# Fitting a nanobody to a surface of strands and loops

How can a binder hold a surface where nonpolar side chains sit among charges and exposed backbone? It must cover the nonpolar groups while offering hydrogen bonds to the polar ones it buries. The target here was an ABC-type transport auxiliary lipoprotein component domain-containing protein from Pseudomonadaceae, and the binder was a nanobody. Every structure and binding outcome below was computed, not measured.

Target sequence: MAFPRKIMLAAAVLLLAACRSDPIQFHTLSPTSTSAQSASAVQRGNVEVQIETISIPPQVDRQQIVVRQSDSSLAILEGHWWGASLVDEMRSALAQQLPDQGAARKVSVRLDVQRLDSLPGQYALIDVNWRLRDLDTDARPLLYCRSRLQTAAGVSIDEIVIAHQQNLRQLAAEITQAASNTAWRCSSSS

Starting nanobody: QVQLVESGGGLVQAGASLRLSCAASGSTSSFPLYATGWYRQAPGKQRELVAAIPTRDGEENYADSVKGRFTISRDRAKNMVYLQMNSLKPEDTAVYYCNFAHLIDSKFRESWGQGTQVTVSS

Backbone model:
Amino acid sequence: MAFPRKIMLAAAVLLLAACRSDPIQFHTLSPTSTSAQSASAVQRGNVEVQIETISIPPQVDRQQIVVRQSDSSLAILEGHWWGASLVDEMRSALAQQLPDQGAARKVSVRLDVQRLDSLPGQYALIDVNWRLRDLDTDARPLLYCRSRLQTAAGVSIDEIVIAHQQNLRQLAAEITQAASNTAWRCSSSS
Amino acid sequence: QVQLVESGGGLVQAGASLRLSCAASGSTSSFPLYATGWYRQAPGKQRELVAAIPTRDGEENYADSVKGRFTISRDRAKNMVYLQMNSLKPEDTAVYYCNFAHLIDSKFRESWGQGTQVTVSS
Repeated sequence: MAFPRKIMLAAAVLLLAACRSDPIQFHTLSPTSTSAQSASAVQRGNVEVQIETISIPPQVDRQQIVVRQSDSSLAILEGHWWGASLVDEMRSALAQQLPDQGAARKVSVRLDVQRLDSLPGQYALIDVNWRLRDLDTDARPLLYCRSRLQTAAGVSIDEIVIAHQQNLRQLAAEITQAASNTAWRCSSSS
Repeated sequence: QVQLVESGGGLVQAGASLRLSCAASGSTSSFPLYATGWYRQAPGKQRELVAAIPTRDGEENYADSVKGRFTISRDRAKNMVYLQMNSLKPEDTAVYYCNFAHLIDSKFRESWGQGTQVTVSS
């Protein structure tokens, strides 16, 4: 038996109407604010800092932004994505803030992120172990530091992303201070 | 679809108090509210957070410029959010907006009110 053409056409129209969805919003950790972005990279720094590796917790290692609902619950947002992989976003954001012009000392940093939490209406948090290696000599031991940074945020996803940008700006400042410290010690009281 | 209406704005003298209200209507009782807040926008400036309150465990969040003077509160039964503004200053002059953030089926969505004017004269 042949299907009625009017029923098939009506079904096709209904299927087309049902396929509409909200556009995905993309977010970046690399702001376009030129003065704040460039000025915090220490141009007078006596160090050059290179990023070795960045590792992040698996539950946030995705392009979708993840928000915390409770101590035991996360939400992976369908409509809010990072512009690139989260590791790549973090690498780009930190590289813009770290001194990149050679001076008396060259160091590398490895970052091992323990927590990256997004709580719209409350805060953005990064808890990261990081390690410096002096690239000019083997005589100096590895320096192990920890930063736990939290920035208050409003209720929107855009505000959470901006709060993460601030945490990364502060992290870059702490890495730069430790890397340039003649006593070879961490900049924070950890 | 959530509709928000702010009220309680007006013209007051410096040092006075106002209480802003934000009423939510529509199908809000079946939607999980994630957080809510008050924002303000002065002429020629960007909209800024004034205060936020999460729906679950957590503390209220205030802008530094209003700490100790402003208090956010929520009435869940009425779907109301309030902003108590004490010791008002001319620099508090702005349009005040409320925001409700919902998280439903992995979709984070916000509703904004149309705003209420607060003017503080010296």

Residues are numbered sequentially along each chain, without an antibody numbering scheme. All substitutions were in the binder, and each trial was built on the baseline, the best design up to that point.

## 1. Y34E/R56Y/N61D

Y34E/R56Y/N61D sent predicted binding sharply downward and was discarded. The variant could not be placed reliably on the target. In the baseline, binder Y34 had rested against target Q69 and P120 and hydrogen-bonded to the R68 backbone, while binder N61 bonded to the target A153 backbone. Carboxylates may have suited neither spot, since they cannot donate hydrogen bonds to backbone carbonyls.

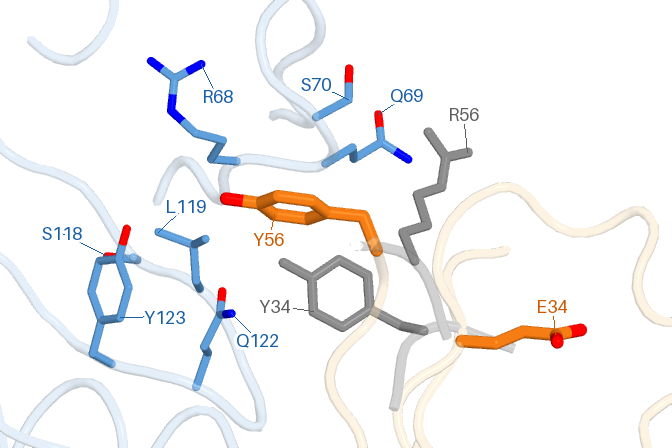
R56Y and Y34E near target R68, Q69 and Q122, with old side chains gray, new ones orange and target residues blue. Throughout, dashed lines are the polar contacts of just the one model drawn; only those that persist from model to model count as bonds in the text.

## 2. A101G/K107R/R109Y

With A101G/K107R/R109Y in place, the target was predicted to be engaged about as well as by the baseline, which stayed. Binder R107 reached the backbone of target D22, while Y109 replaced a salt bridge to D22 with a hydrogen bond. These changes may have offset each other. Binder position 101 only grazed target V155, before and after.

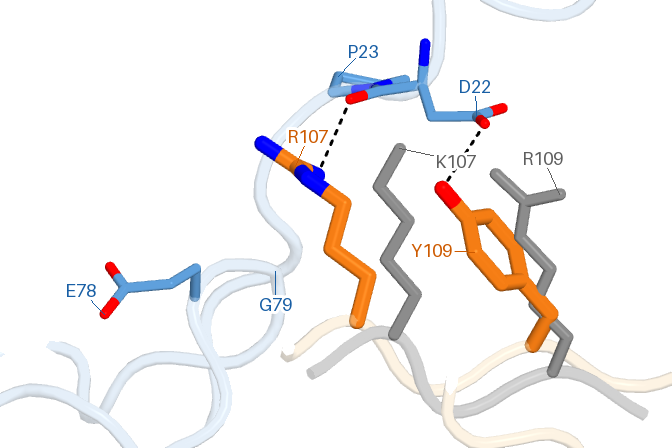
K107R and R109Y beside target D22, P23, E78 and G79.

## 3. T36L/G37D/A101L/F108N

T36L/G37D/A101L/F108N took modelled binding far below the baseline and was dropped. No trustworthy complex emerged. Binder F108 had nestled among target L77, P120 and I157, a nonpolar patch that asparagine would probably cover poorly. The other substitutions added bulk near target V155 and may have crowded it.

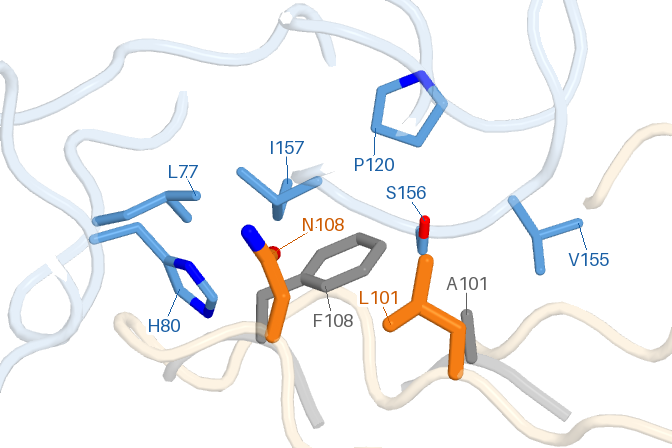
F108N and A101L, laid onto the earlier design's pose, with target L77, P120, V155 and I157.

## 4. Y34R/A35S/G58N

The Y34R/A35S/G58N variant showed much poorer predicted binding and was set aside. Its position on the target was uncertain. It had exchanged the ring beside target P120 for a charged chain, and the methyl against target V155 for a polar group. Either could have spoiled a nonpolar contact.

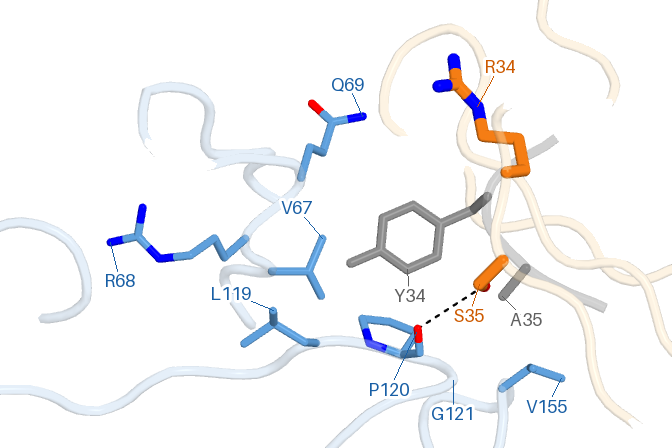
Y34R and A35S near target R68, Q69, P120 and V155.

## 5. L33I/E59I/L103I/F108Y

Against the baseline, L33I/E59I/L103I/F108Y won on predicted binding and became the new baseline. Binder Y108 kept the ring's contacts with target L77, P120 and I157 and hydrogen-bonded to the V155 backbone, although a backbone bond to target H80 disappeared. Binder I103 retained the leucine's contacts, I59 brushed target Q122, and I33 made no lasting contact. The tyrosine hydroxyl was a plausible contributor, but it was not tested alone.

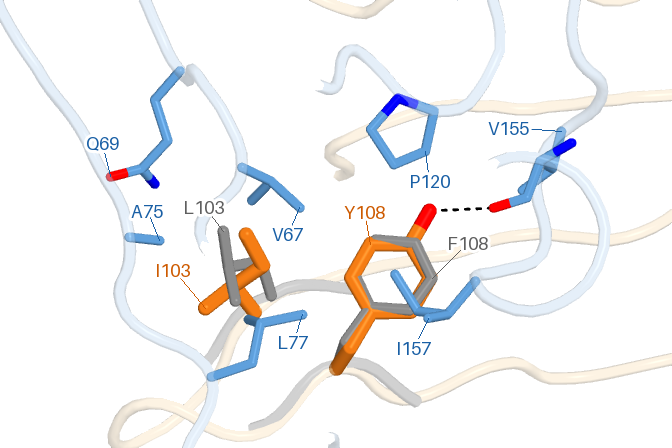
F108Y and L103I among target Q69, A75, L77, P120, V155 and I157.

## 6. N61R/Y108F/E110W

Once N61R/Y108F/E110W was made, the binder was expected to grip far more loosely, so the baseline stood. No dependable binding arrangement was found. Binder N61 had bonded to the backbone of target Q122 and A153, and E110 had lain against target S156. Phenylalanine at 108 had been workable in the starting design, so the bulkier arginine and tryptophan were reasonable suspects.

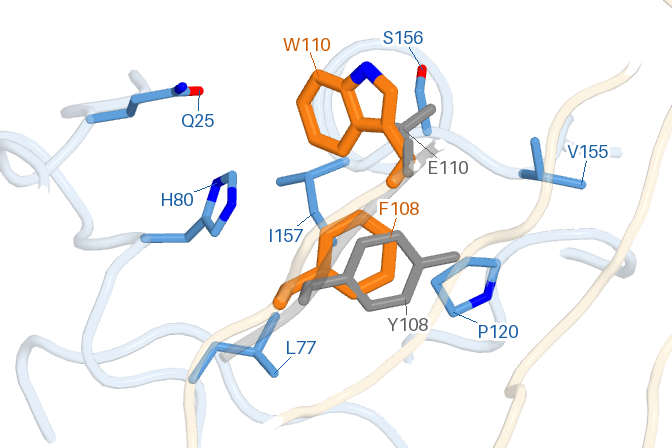
Y108F and E110W near target L77, P120, V155, S156 and I157.

## 7. Y34L/P54S/R109S

Y34L/P54S/R109S moved predicted binding downward and was not kept. Binder L34 still touched target Q69 and P120 but lacked the tyrosine's bond to the R68 backbone. Binder S54 gained a hydrogen bond to target Q122, while S109 lost hold of target D22. The forfeited interactions may have outweighed the new one.

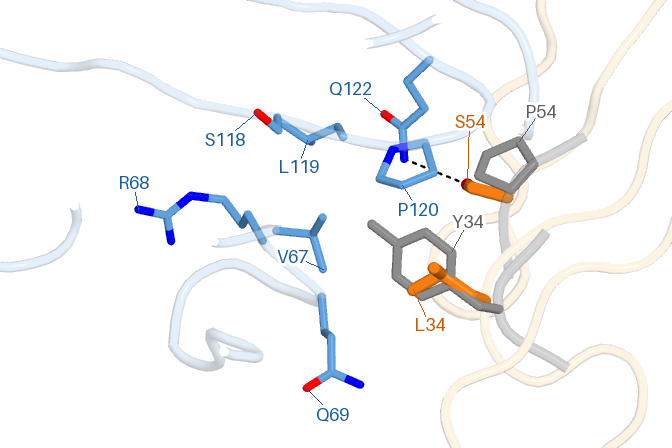
Y34L and P54S beside target R68, Q69, P120 and Q122.

## 8. Y34I/P54G/K107R

With Y34I/P54G/K107R in place, the modelled binder engaged the target better, and this became the baseline. Binder I34 kept only the contact with target Q69, G54 lightly touched target P120 through Q122, and R107 bonded to the target D22 backbone.

Neighbors changed too: binder A35 reached target P120 and binder T55 bonded to the target Q69 backbone, although binder I103 left target A75. Removing the two rings may have let CDR1 and CDR2 settle closer. K107R had already appeared in the tied trial 2, so its share was unclear.

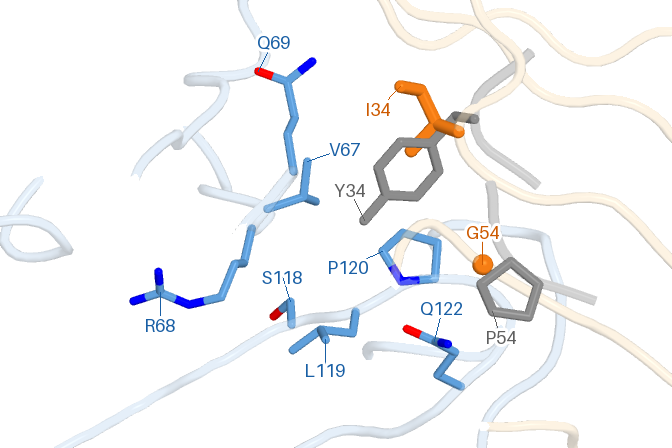
Y34I and P54G beside target R68, Q69, P120 and Q122.

## 9. T36N/A52M/Y108F

T36N/A52M/Y108F left computed binding far below the baseline and was discarded. Binder M52 extended to target V155, N36 made no stable contact, and F108 stayed in the nonpolar patch without bonding to the V155 backbone. Binder A35 lost target P120 and V155, and binder T55 lost its bond to target Q69. Methionine may have wedged the surfaces apart.

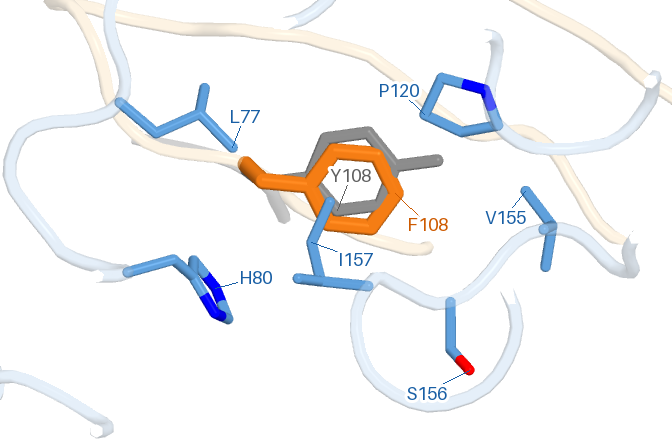
Y108F among target L77, P120, V155, S156 and I157.

## 10. I53Y/S106Y/R109N

The I53Y/S106Y/R109N variant showed poorer modelled binding and was dropped. Binder Y106 preserved the backbone-to-backbone bond with target E78, which needs no particular side chain. Binder N109 lost the salt bridge to target D22. Binder Y53 only skimmed target G121, while nearby T55 and R56 lost bonds to target Q69 and Q122. New backbone bonds from binder N61 apparently did not compensate.

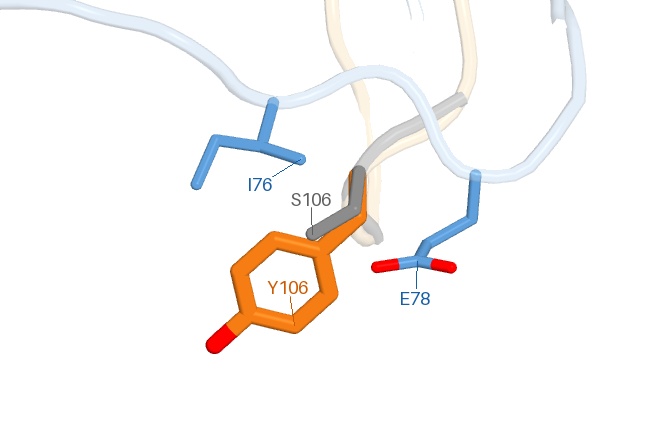
S106Y beside target I76 and E78.

## 11. I34H/N61M/I103M/E110Y

I34H/N61M/I103M/E110Y lost heavily to the baseline on predicted binding and went no further. Binder H34 and Y110 gained hydrogen bonds to target Q69 and the I157 backbone, respectively. However, binder M61 lay against target A153 without the asparagine's bond, and both M103 and T55 parted from target Q69. The new bonds seemed poor replacements for the established fit.

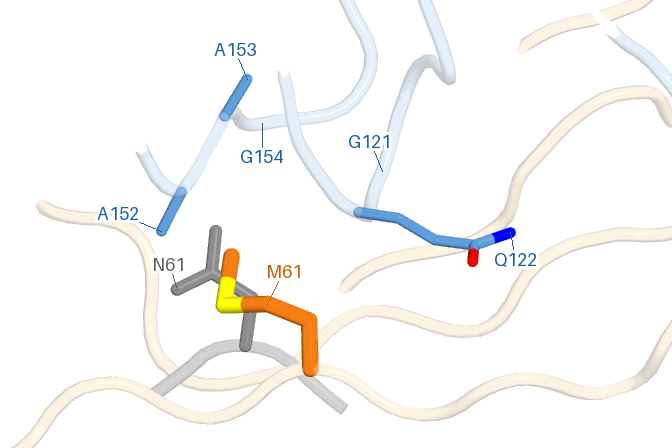
N61M near target Q122, A152 and A153.

## 12. G54D/T55R/N61R/R107Y

Once G54D/T55R/N61R/R107Y was made, the predicted grip was much looser, and the baseline remained. Binder D54 pressed against target Q122, R55 lost target Q69, and R61 bonded to the target Q122 backbone instead of A153. Binder Y107 touched target D22 without the arginine's hydrogen bond. Larger side chains probably disturbed the close approach of CDR2.

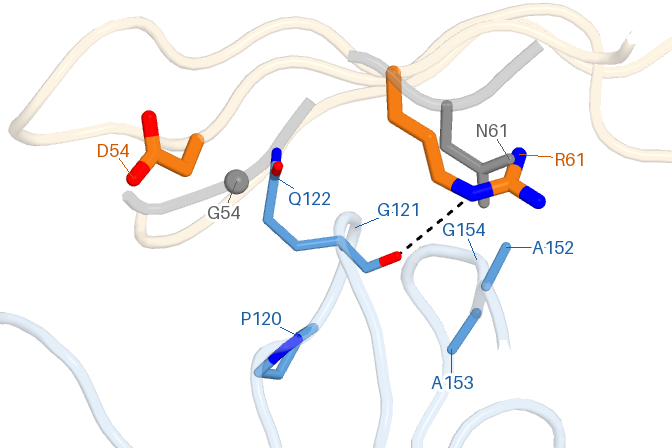
N61R and G54D near target P120, Q122, A152 and A153.

## 13. I34L/A35F/G37S/Y108D

I34L/A35F/G37S/Y108D drove predicted binding steeply downward and was discarded. The model gave no credible placement. Binder A35 had fitted against target P120 and V155, where phenylalanine probably lacked room. Aspartate at binder position 108 would also have brought a charge into the nonpolar patch.

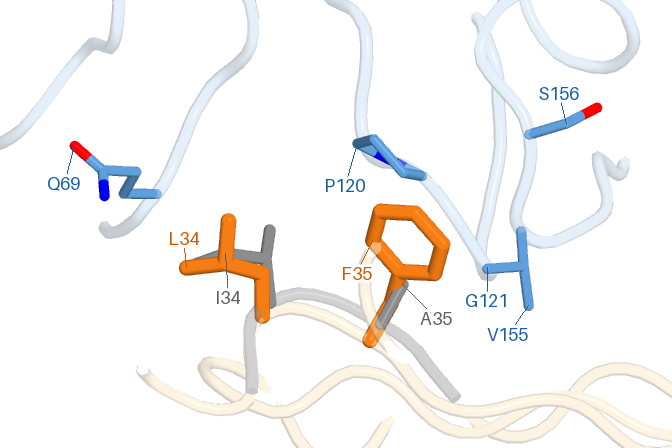
A35F and I34L, laid onto the earlier design's pose, near target Q69, P120 and V155.

## 14. A35V/A52W/G54L/Y108A

With A35V/A52W/G54L/Y108A in place, predicted engagement was far worse, and the baseline was retained. The docking again remained unresolved. The substitutions enlarged small binder residues facing target P120, G121 and V155 and removed the ring covering target L77 and I157. Crowding in one place and a cavity in another could both have contributed.

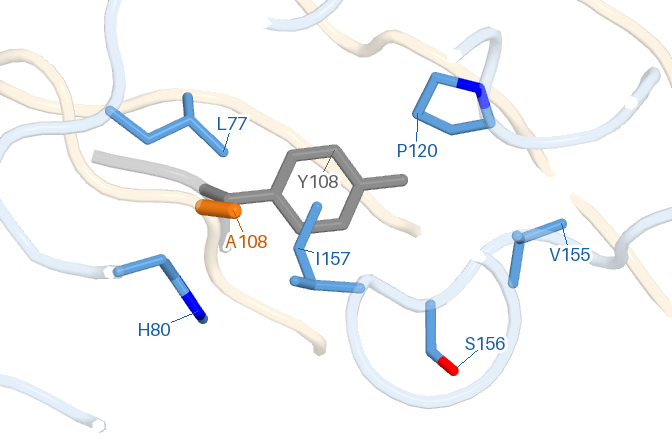
Y108A among target L77, P120, V155 and I157.

## 15. A35H/T55I/R56P/Y108F

A35H/T55I/R56P/Y108F put computed binding far below the baseline and was not kept. Binder H35 bonded to the target P120 backbone but left V155. Binder I55 and F108, both without hydroxyls, lost bonds to the target Q69 and V155 backbones. Binder P56 lost its backbone bond to target Q122, although residues 54 and 55 took up such bonds. The weakened hold around target V155 may have mattered.

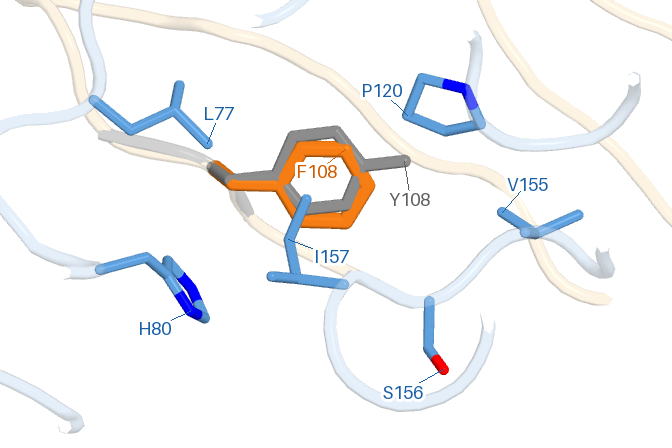
Y108F beside target L77, P120, V155 and I157.

## What this target wants from a binder

The best design came from trial 8 and carried L33I/Y34I/P54G/E59I/L103I/K107R/F108Y. It was predicted to bind better than the starting nanobody, with a confidently modelled interface.

Final nanobody: QVQLVESGGGLVQAGASLRLSCAASGSTSSFPIIATGWYRQAPGKQRELVAAIGTRDGIENYADSVKGRFTISRDRAKNMVYLQMNSLKPEDTAVYYCNFAHIIDSRYRESWGQGTQVTVSS

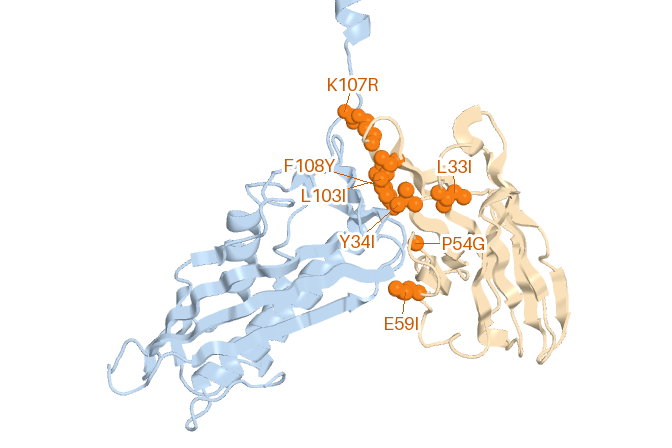
The whole final complex, with the target pale blue, the binder pale orange and side chains that differ from the start as orange spheres.

Because substitutions always came in groups, preferences at single positions remain inferences. The predictions favored an aromatic ring at binder position 108, preferably tyrosine, to cover target L77, P120 and I157 and bond to the V155 backbone. They favored small binder residues, A35, A52 and G54, against target P120, G121 and V155, with isoleucines at binder positions 34 and 103 beside target Q69.

Around this core, the predictions favored polar side chains that reach target backbone: binder T55 to Q69, N61 to A153 and R107 to D22. Binder R109 supplied a salt bridge to target D22, and the never-varied framework residue Y39 bonded to target V155 and E159.

The changes to avoid, on these predictions, were a charge at binder position 34, added bulk at 35 or 52, replacement of N61, loss of the ring at 108, and a side chain at 109 too short to reach target D22.